# Shaping a minibinder against a thioesterase

The starting design is a 91-residue minibinder that lays its fourth strand alongside a strand of the target, a thioesterase from Nonomuraea cavernae (possibly just one domain of it). Every structure and binding outcome here is computed, not measured.

Target: MVRFADIDSLGHVNNVRFFDYLEDARLGMLHIDPYKAGDAPFKSLVVARHEIDYRRPLGFRAEPVLVETWVTELRPVRFTLQYEIRDEDEVFVTATSVIVAYDVERAAPRRLTDDEVAYLRRFQAAG

Starting binder: MSRAEEEARRLYEVFKERFGDDYEVILMELRLSGYAETLAPAVEVRSKRTGRILGRIYFLDIGDDLAIDIEAHSEEFFEVAIAFLRSRGLI

This is the structural model for those sequences.
Amino acid sequence: MVRFADIDSLGHVNNVRFFDYLEDARLGMLHIDPYKAGDAPFKSLVVARHEIDYRRPLGFRAEPVLVETWVTELRPVRFTLQYEIRDEDEVFVTATSVIVAYDVERAAPRRLTDDEVAYLRRFQAAG
Amino acid sequence: MSRAEEEARRLYEVFKERFGDDYEVILMELRLSGYAETLAPAVEVRSKRTGRILGRIYFLDIGDDLAIDIEAHSEEFFEVAIAFLRSRGLI
């Protein structure tokens, strides 16, 4: 999933702002996009792990950056999202999220449904 | 008032009661990119001393259902959030 983010007027984007871009990408991919497309949306998900690597500073610029998000690992009860914030030349931020399907009533992980798996495979990287 | 807003407000009060003066509990509505002006109510708990986020919960209206996305960085935040969701029958 590719999304665009605008650079604010501060001269470069601070680390809190990168976190917001990554959250926009995640919530859009998992919840908003599928709902608007008429797909079966995810009900309860837990981000069990989230890691961000700030590789290069991102200075002020008129052109937006790309926020790319894809599935790198798909397991029966969890999956991994990989993120990059970049332009055509450079990667500014990389990140990963380990996301667990969760059954709130049981307070425990649950299996992903067939529909959820099918949706995630649309974004799965080769390998 | 949407169901997402109602549940976020209820959770906000639960977090305010549970987390003491060392924490700030923030009720917010976040604008989600790509789909224009979609707002997602969220509740965040943050350390006043360090600014560290203990966690955030988003409530998303998805038609007849409510989707819930939990990002927890502390076990206590997660336990309180799950107990709330169970008490409300949110699945």

Binder Ile68 and Ile70 form backbone hydrogen bonds with target Lys43, Leu45 and Val47. The binder's sheet and a loop cover a helical surface around target Arg26, Leu27 and Ile32, while its second helix rests against target Tyr102 and Val104.

Each trial swaps binder residues in the parent, meaning the best design so far.

## Trial 1: Arg31Leu

Binder Arg31, in the first strand, only grazes target Asp24. Briefly, what does Arg31Leu do to binding? It has no real predicted effect, and the parent stays. Leucine is just as peripheral, suggesting that this side chain contributes little, although binder Arg86 slips off target Val104.

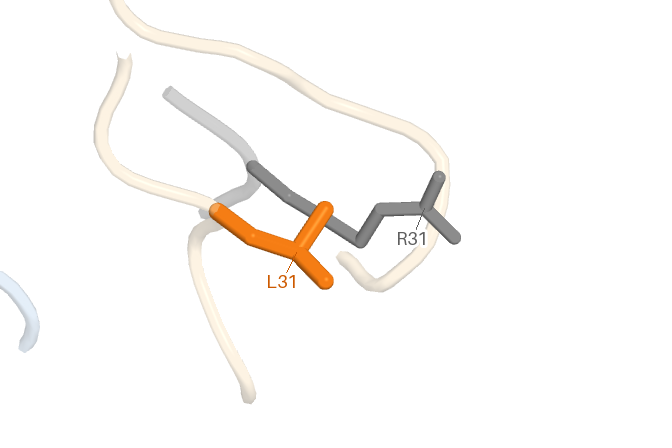
Arg31Leu, with no target residue near enough to draw; in close-ups, old side chains are gray, new ones orange and target residues blue. Each close-up shows one of several predicted models, with close polar atoms joined by dashes; the description keeps to bonds found in a majority of the models.

## Trial 2: Arg56Asn + Phe78Tyr + Arg86Gly + Leu90Tyr

Binder Arg56 touches target Phe19 and forms a salt bridge with Asp20. In the binder's second helix, Phe78 meets target Val46 and Tyr102, and Arg86 meets Val104 and the Glu105 backbone. Binder Leu90 has no regular partner.

Do these swaps make a weaker binder? Yes, the prediction is weaker, so they are dropped. The variant cannot be placed reliably. Losing the arginine contacts could matter, but no single swap can be blamed.

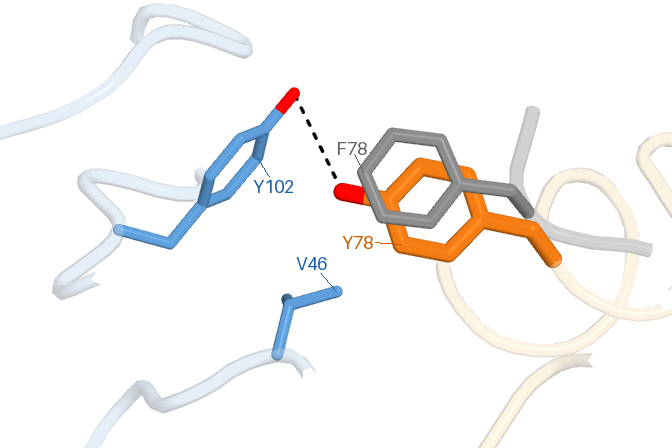
Phe78Tyr beside target Val46 and Tyr102.

## Trial 3: Ser33Asn + Tyr58Phe + Leu60Glu + Asp69Met

Binder Ser33 hydrogen-bonds through its backbone to target Arg3. In the binder's sheet, Tyr58 contacts target Glu23 and Leu27, Leu60 covers His31 and Ile32, and Asp69 engages Arg26, Leu27 and His31.

True or false: this variant no longer binds as well as the parent? True, it is predicted to bind less well and is discarded. Its placement is uncertain. Putting charge on a hydrophobic patch and removing a salt bridge are both plausible costs.

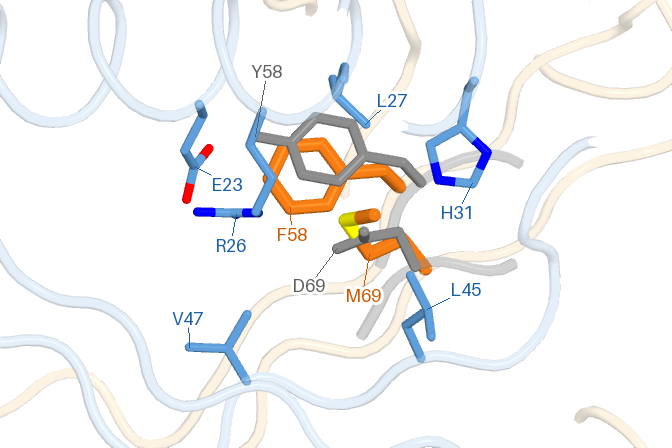
Asp69Met and Tyr58Phe near target Glu23, Arg26, Leu27 and His31.

## Trial 4: Ala67Glu

Binder Ala67, in the fourth strand, brushes target His31, Phe42 and Lys43. What does Ala67Glu do to binding? It impairs predicted binding, so alanine stays. No trustworthy arrangement emerges; perhaps this spot lacks room for a longer, charged side chain, even with a lysine nearby.

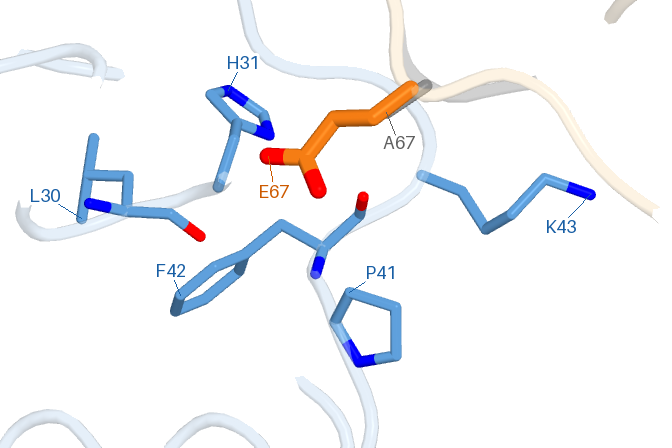
Ala67Glu laid onto the parent's pose, near target His31, Phe42 and Lys43.

## Trial 5: Tyr58Phe

Binder Tyr58 hydrogen-bonds to target Glu23 and leans against Glu23 and Leu27. Does Tyr58Phe weaken the binder? No, computed binding is about unchanged, and the parent stands. The hydroxyl may be dispensable, but the variant's position on the target is unreliable, which leaves that reading in doubt.

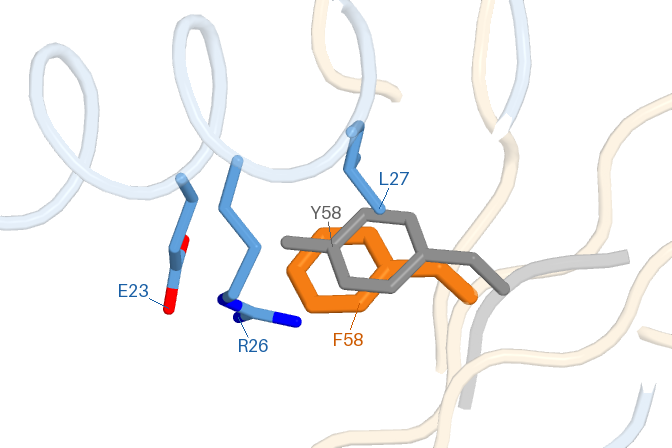
Tyr58Phe beside target Glu23, Arg26 and Leu27.

## Trial 6: Glu71Val

Binder Glu71, in the fourth strand, touches target Phe19 and Val47 and forms a salt bridge with Arg26, while lying near the like-charged Glu23. True or false: with Glu71Val, the binder falls behind the parent? False; it is predicted to bind far better and becomes the new parent.

Valine keeps only the contact with target Val47, and binder Asp65 and Ile68 lose their bonds to target Lys43. Relief from charge repulsion probably outweighs these losses, and valine's branched side chain also suits a strand.

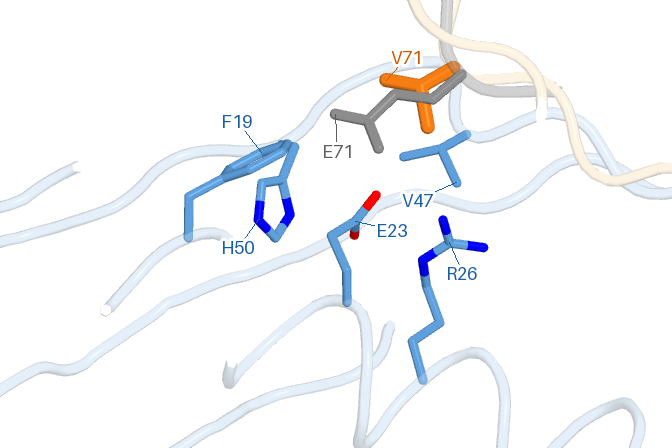
Glu71Val among target Phe19, Glu23, Arg26 and Val47.

## Trial 7: Arg86Lys

In this parent, binder Arg86 reaches from the second helix to hydrogen-bond with the backbone of target Glu105. Briefly, Arg86Lys and binding? The swap greatly improves predicted binding and is carried forward.

Lysine rests against target Val104 instead, while binder Tyr35 loses its hold on target Gly28 and Asp33. These shifts do not explain so large a gain.

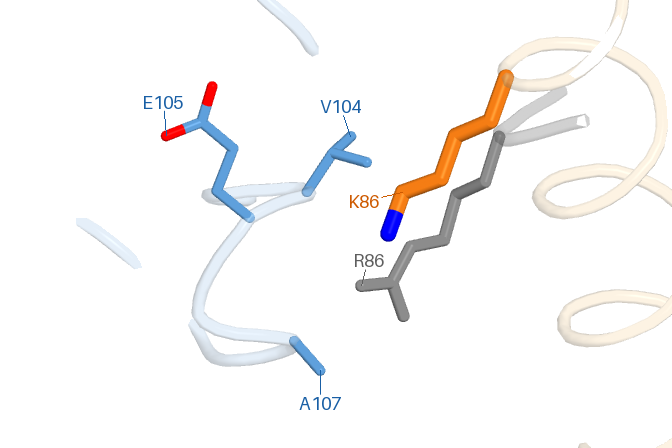
Arg86Lys near target Val104, Glu105 and Ala107.

## Trial 8: Leu30Asn + Ile68Ser + Ile70Phe + Ala72Phe

Binder Leu30 lies against target Asp20 and Glu23. Along the binder's fourth strand, Ile68 skims target His31, Ile70 touches Val46, and Ile70 and Ala72 both pair with the Val47 backbone.

Is this a weaker binder? Yes, far weaker in the prediction, and it is rejected. With no dependable model of the complex, we can only infer that bulky rings and the loss of isoleucine may disturb the pairing strand.

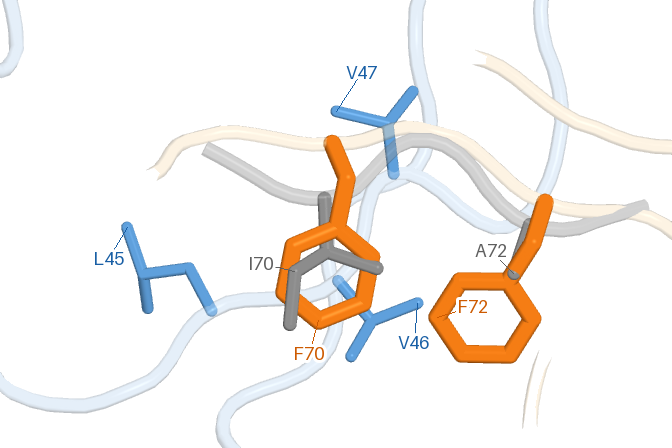
Ile70Phe and Ala72Phe laid onto the parent's pose, beside target Leu45, Val46 and Val47.

## Trial 9: Leu30Phe + Gly34Lys + Ala72Val + Ile91Gly

Binder Leu30 meets target Asp20 and Glu23, while binder Gly34, in a loop, has no consistent contact. Binder Ala72 pairs with the backbone of target Val47, and the terminal Ile91 touches target Val104.

True or false: these swaps leave the binder worse than the parent? False; it is expected to bind better, and all are carried forward.

Phe30 extends to target Asp24 and Leu27, Lys34 forms a salt bridge with target Asp33, and Val72 preserves the strand pairing. Gly91 hydrogen-bonds through its backbone to target Ser44 and Val104. Binder Tyr35 also regains target Asp33, though binder Ile70 leaves target Val46. Several additions could help, so the credit belongs to the group.

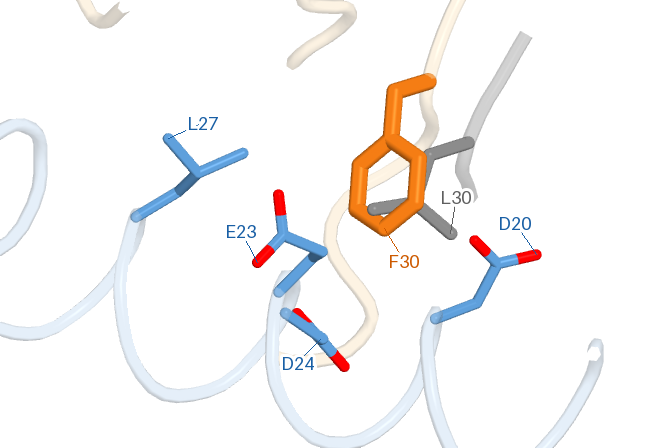
Leu30Phe against target Asp20, Glu23, Asp24 and Leu27.

## Trial 10: Phe30Leu

Binder Phe30 spans target Asp20, Glu23, Asp24 and Leu27. What does Phe30Leu do to binding? It makes no real computed difference, so phenylalanine stays. Leucine reaches the same acidic residues but misses target Leu27, and binder Gly91 loses its bond to target Val104. The ring therefore seems unnecessary for the previous gain.

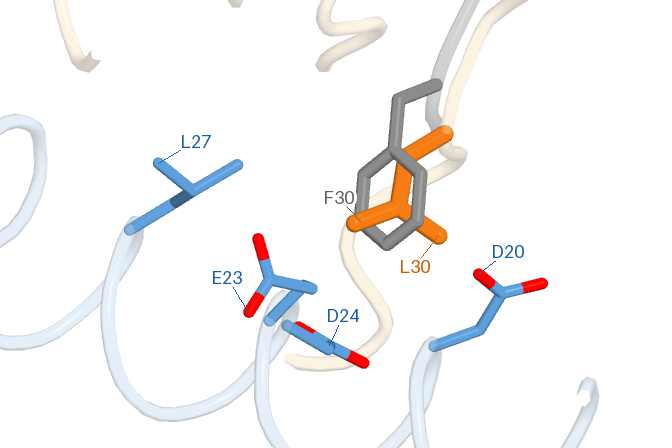
Phe30Leu against target Asp20, Glu23, Asp24 and Leu27.

## Trial 11: Phe78Leu

Binder Phe78 nestles against target Val46 and Tyr102. Does Phe78Leu make a weaker binder? No, predicted binding is much the same, and the parent remains. Leucine hardly reaches either residue, but binder Ile70 now meets target Val46 and binder Ile82 meets target Ala107. Neighbors may be compensating for the smaller side chain.

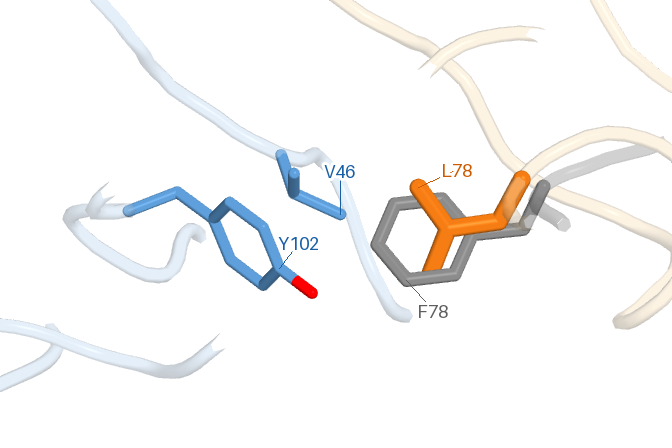
Phe78Leu beside target Val46 and Tyr102.

## Trial 12: Ile68Leu

Binder Ile68 pairs with the backbone of target Lys43 and Leu45. True or false: Ile68Leu loosens binding? False; it is modelled to bind about as well, and the parent is kept. Leucine retains the pairing, probably because these bonds come from the main chain and the side chain remains similar.

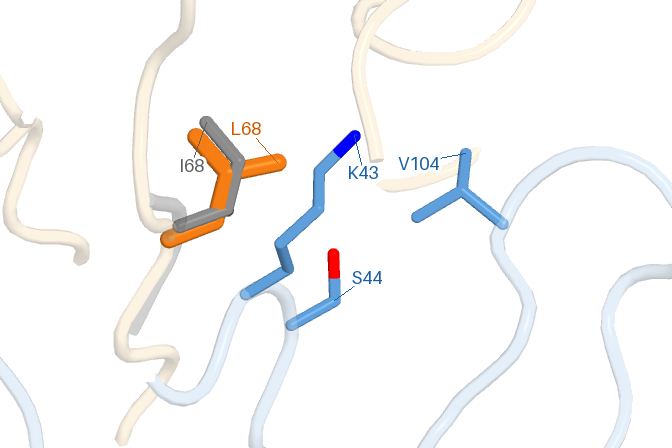
Ile68Leu near target Lys43, Ser44 and Val104.

## Trial 13: Phe30Leu + Val71Glu + Lys86Arg + Gly91Ile

Binder Phe30 covers the helix around target Glu23, and binder Val71 touches target Val47. Binder Lys86 meets target Val104 and Glu105, while binder Gly91 bonds to target Ser44 and Val104.

What does restoring the starting residues here do to binding? It severely impairs predicted binding, and the parent stays. The complex is too uncertain to read. Given trial 6, returning glutamate to position 71 is a likely contributor, though this trial does not isolate it.

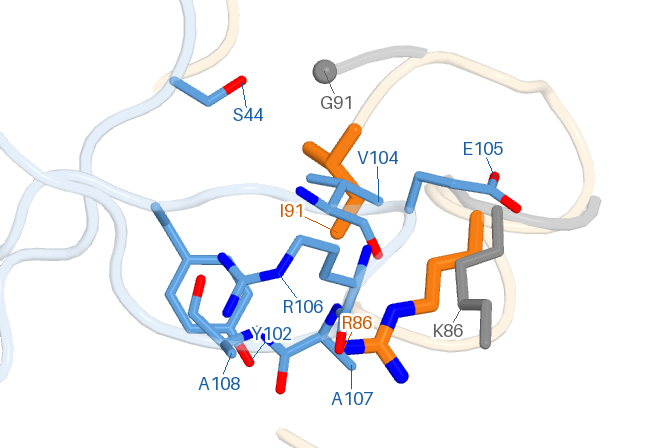
Gly91Ile and Lys86Arg laid onto the parent's pose, near target Ser44, Val104 and Glu105.

## Trial 14: Asp65Glu

Binder Asp65, in the fourth strand, lies against target Lys43 and forms a salt bridge with it. Does Asp65Glu weaken binding? No, the prediction is essentially unchanged, so aspartate stays. Glutamate keeps the bridge, suggesting that the flexible lysine accommodates either length of acid.

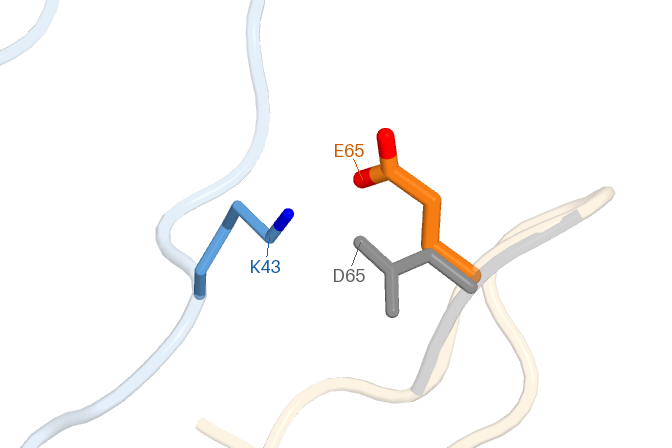
Asp65Glu beside target Lys43.

## Trial 15: Lys86Arg

Binder Lys86 rests along target Val104 and Glu105. True or false: with Lys86Arg, the binder no longer matches the parent? False; it is predicted to bind about equally, and lysine is retained.

Arginine keeps those contacts and adds a hydrogen bond to the target Glu105 backbone. Lysine's advantage in trial 7 thus appears to depend on the surrounding design.

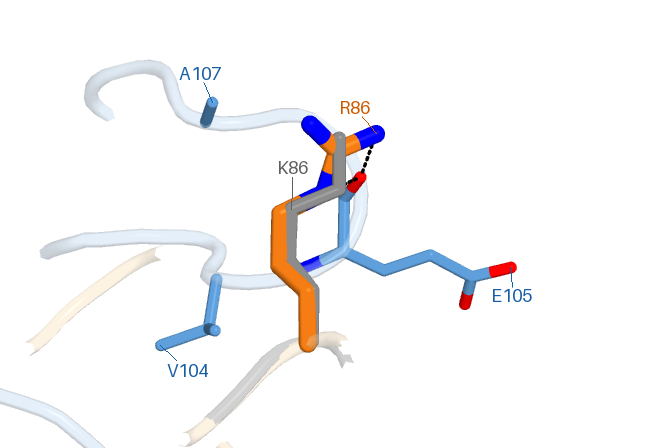
Lys86Arg near target Val104, Glu105 and Ala107.

## Trial 16: Tyr35Phe + Asp69Gln + Ile82Leu + Lys86Gly

Binder Tyr35 touches target Ile32 and Lys36 and hydrogen-bonds to Asp33. Binder Asp69 forms a salt bridge with target Arg26 and a hydrogen bond with His31. Binder Ile82 meets target Tyr102, and binder Lys86 meets target Val104 and Glu105.

Briefly, how does binding respond? It is predicted to suffer, and the swaps are dropped. Phe35 and Gly86 scarcely reach the target, while Leu82 still meets target Tyr102. Gln69 hydrogen-bonds to target Arg26 and His31 but lacks the charge for a salt bridge. Any of these losses could contribute.

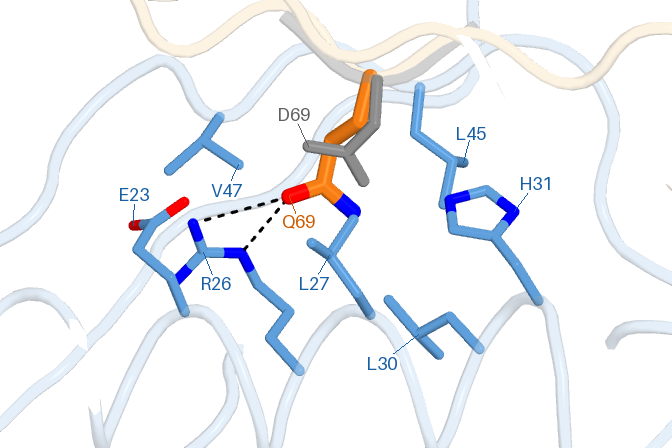
Asp69Gln among target Arg26, Leu27, His31 and Val47.

## Trial 17: Asp69Leu

Binder Asp69 sits against target Leu27, bonded to target Arg26 and His31. Does Asp69Leu alone make a weaker binder? Yes, computed binding is weaker, so aspartate stays.

Leucine fits against target Arg26, Leu27, Leu45 and Val47 but makes neither polar bond. Hydrophobic contact apparently cannot replace a partner for the arginine's charge, which fits the losing variants with methionine and glutamine here.

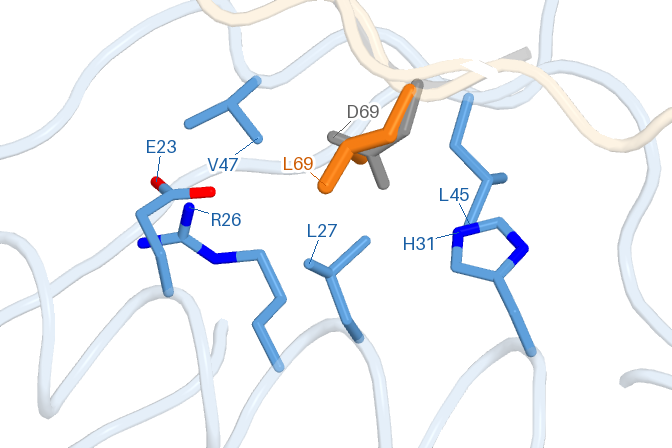
Asp69Leu among target Arg26, Leu27, His31, Leu45 and Val47.

## Trial 18: Leu60Met

Binder Leu60, in the third strand, covers target His31 and Ile32. True or false: Leu60Met costs binding? False; predicted binding is about level, and the parent holds. Methionine keeps these contacts and also reaches target Leu27, so the patch seems to accept either aliphatic side chain.

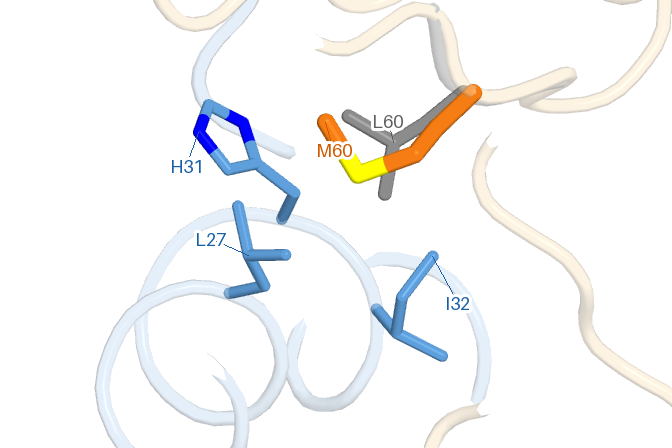
Leu60Met against target Leu27, His31 and Ile32.

## Trial 19: Phe30Leu + Leu32Tyr + Leu60Phe + Leu90Ala

Binder Phe30 spans the helix from target Asp20 to Leu27. Binder Leu32 touches target Leu27 and Ile32, binder Leu60 covers target His31 and Ile32, and binder Leu90 just brushes target Val104.

What do these swaps do to binding? They impair it in the prediction and are not kept. Tyr32 hydrogen-bonds to the target Asp24 backbone, Phe60 adds target Leu27, and Ala90 stays marginal. However, Leu30 loses regular contact, and binder Arg56 leaves target Phe19 and Asp20. The larger rings may push this edge of the binder away.

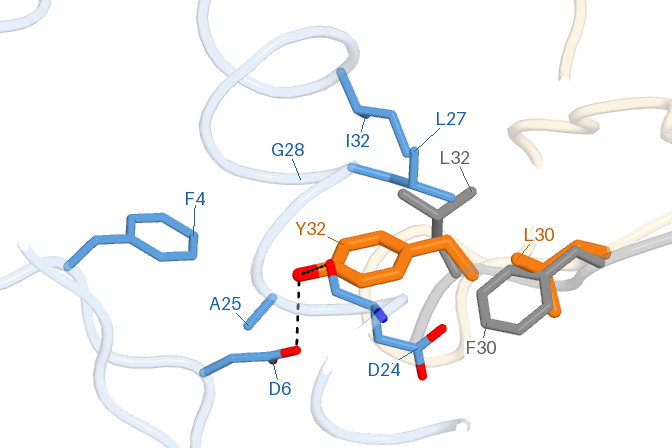
Leu32Tyr and Phe30Leu near target Asp24, Leu27, Gly28 and Ile32.

## What this target wants

The best design comes from trial 9 and carries Leu30Phe + Gly34Lys + Glu71Val + Ala72Val + Arg86Lys + Ile91Gly. It has a confidently modelled interface and is predicted to bind far better than the start.

Final binder: MSRAEEEARRLYEVFKERFGDDYEVILMEFRLSKYAETLAPAVEVRSKRTGRILGRIYFLDIGDDLAIDIVVHSEEFFEVAIAFLKSRGLG

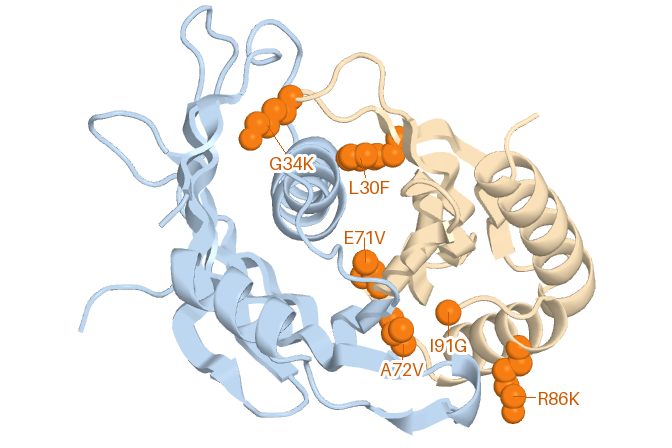
The final complex, with the target pale blue, the binder pale orange and side chains that differ from the start as orange spheres.

The predictions favor a binder strand that pairs with target Lys43, Leu45 and Val47 through positions 68, 70 and 72. Along it, the clearest preferences are valine over glutamate at 71 and aspartate at 69, facing target Arg26 and His31. Alanine suits 67, and either acid at 65 can partner target Lys43.

Around that strand, the favored design places hydrophobic side chains at binder positions 30, 32 and 60 against the helical surface, and at 78, 82 and 85 against target Val46, Tyr102 and Val104. A long basic residue fits at 86. Binder Arg56 pairs with target Asp20, Lys34 and Tyr35 with target Asp33, and Gly91 with target Ser44 and Val104, although these are never tested singly.

The predictions argue against glutamate at binder position 67 or 71 and against removing the charge at 69. More tentatively, since the evidence comes from combined swaps, they disfavor bulky rings at 70 and 72 or at 32 and 60, and glycine at 86.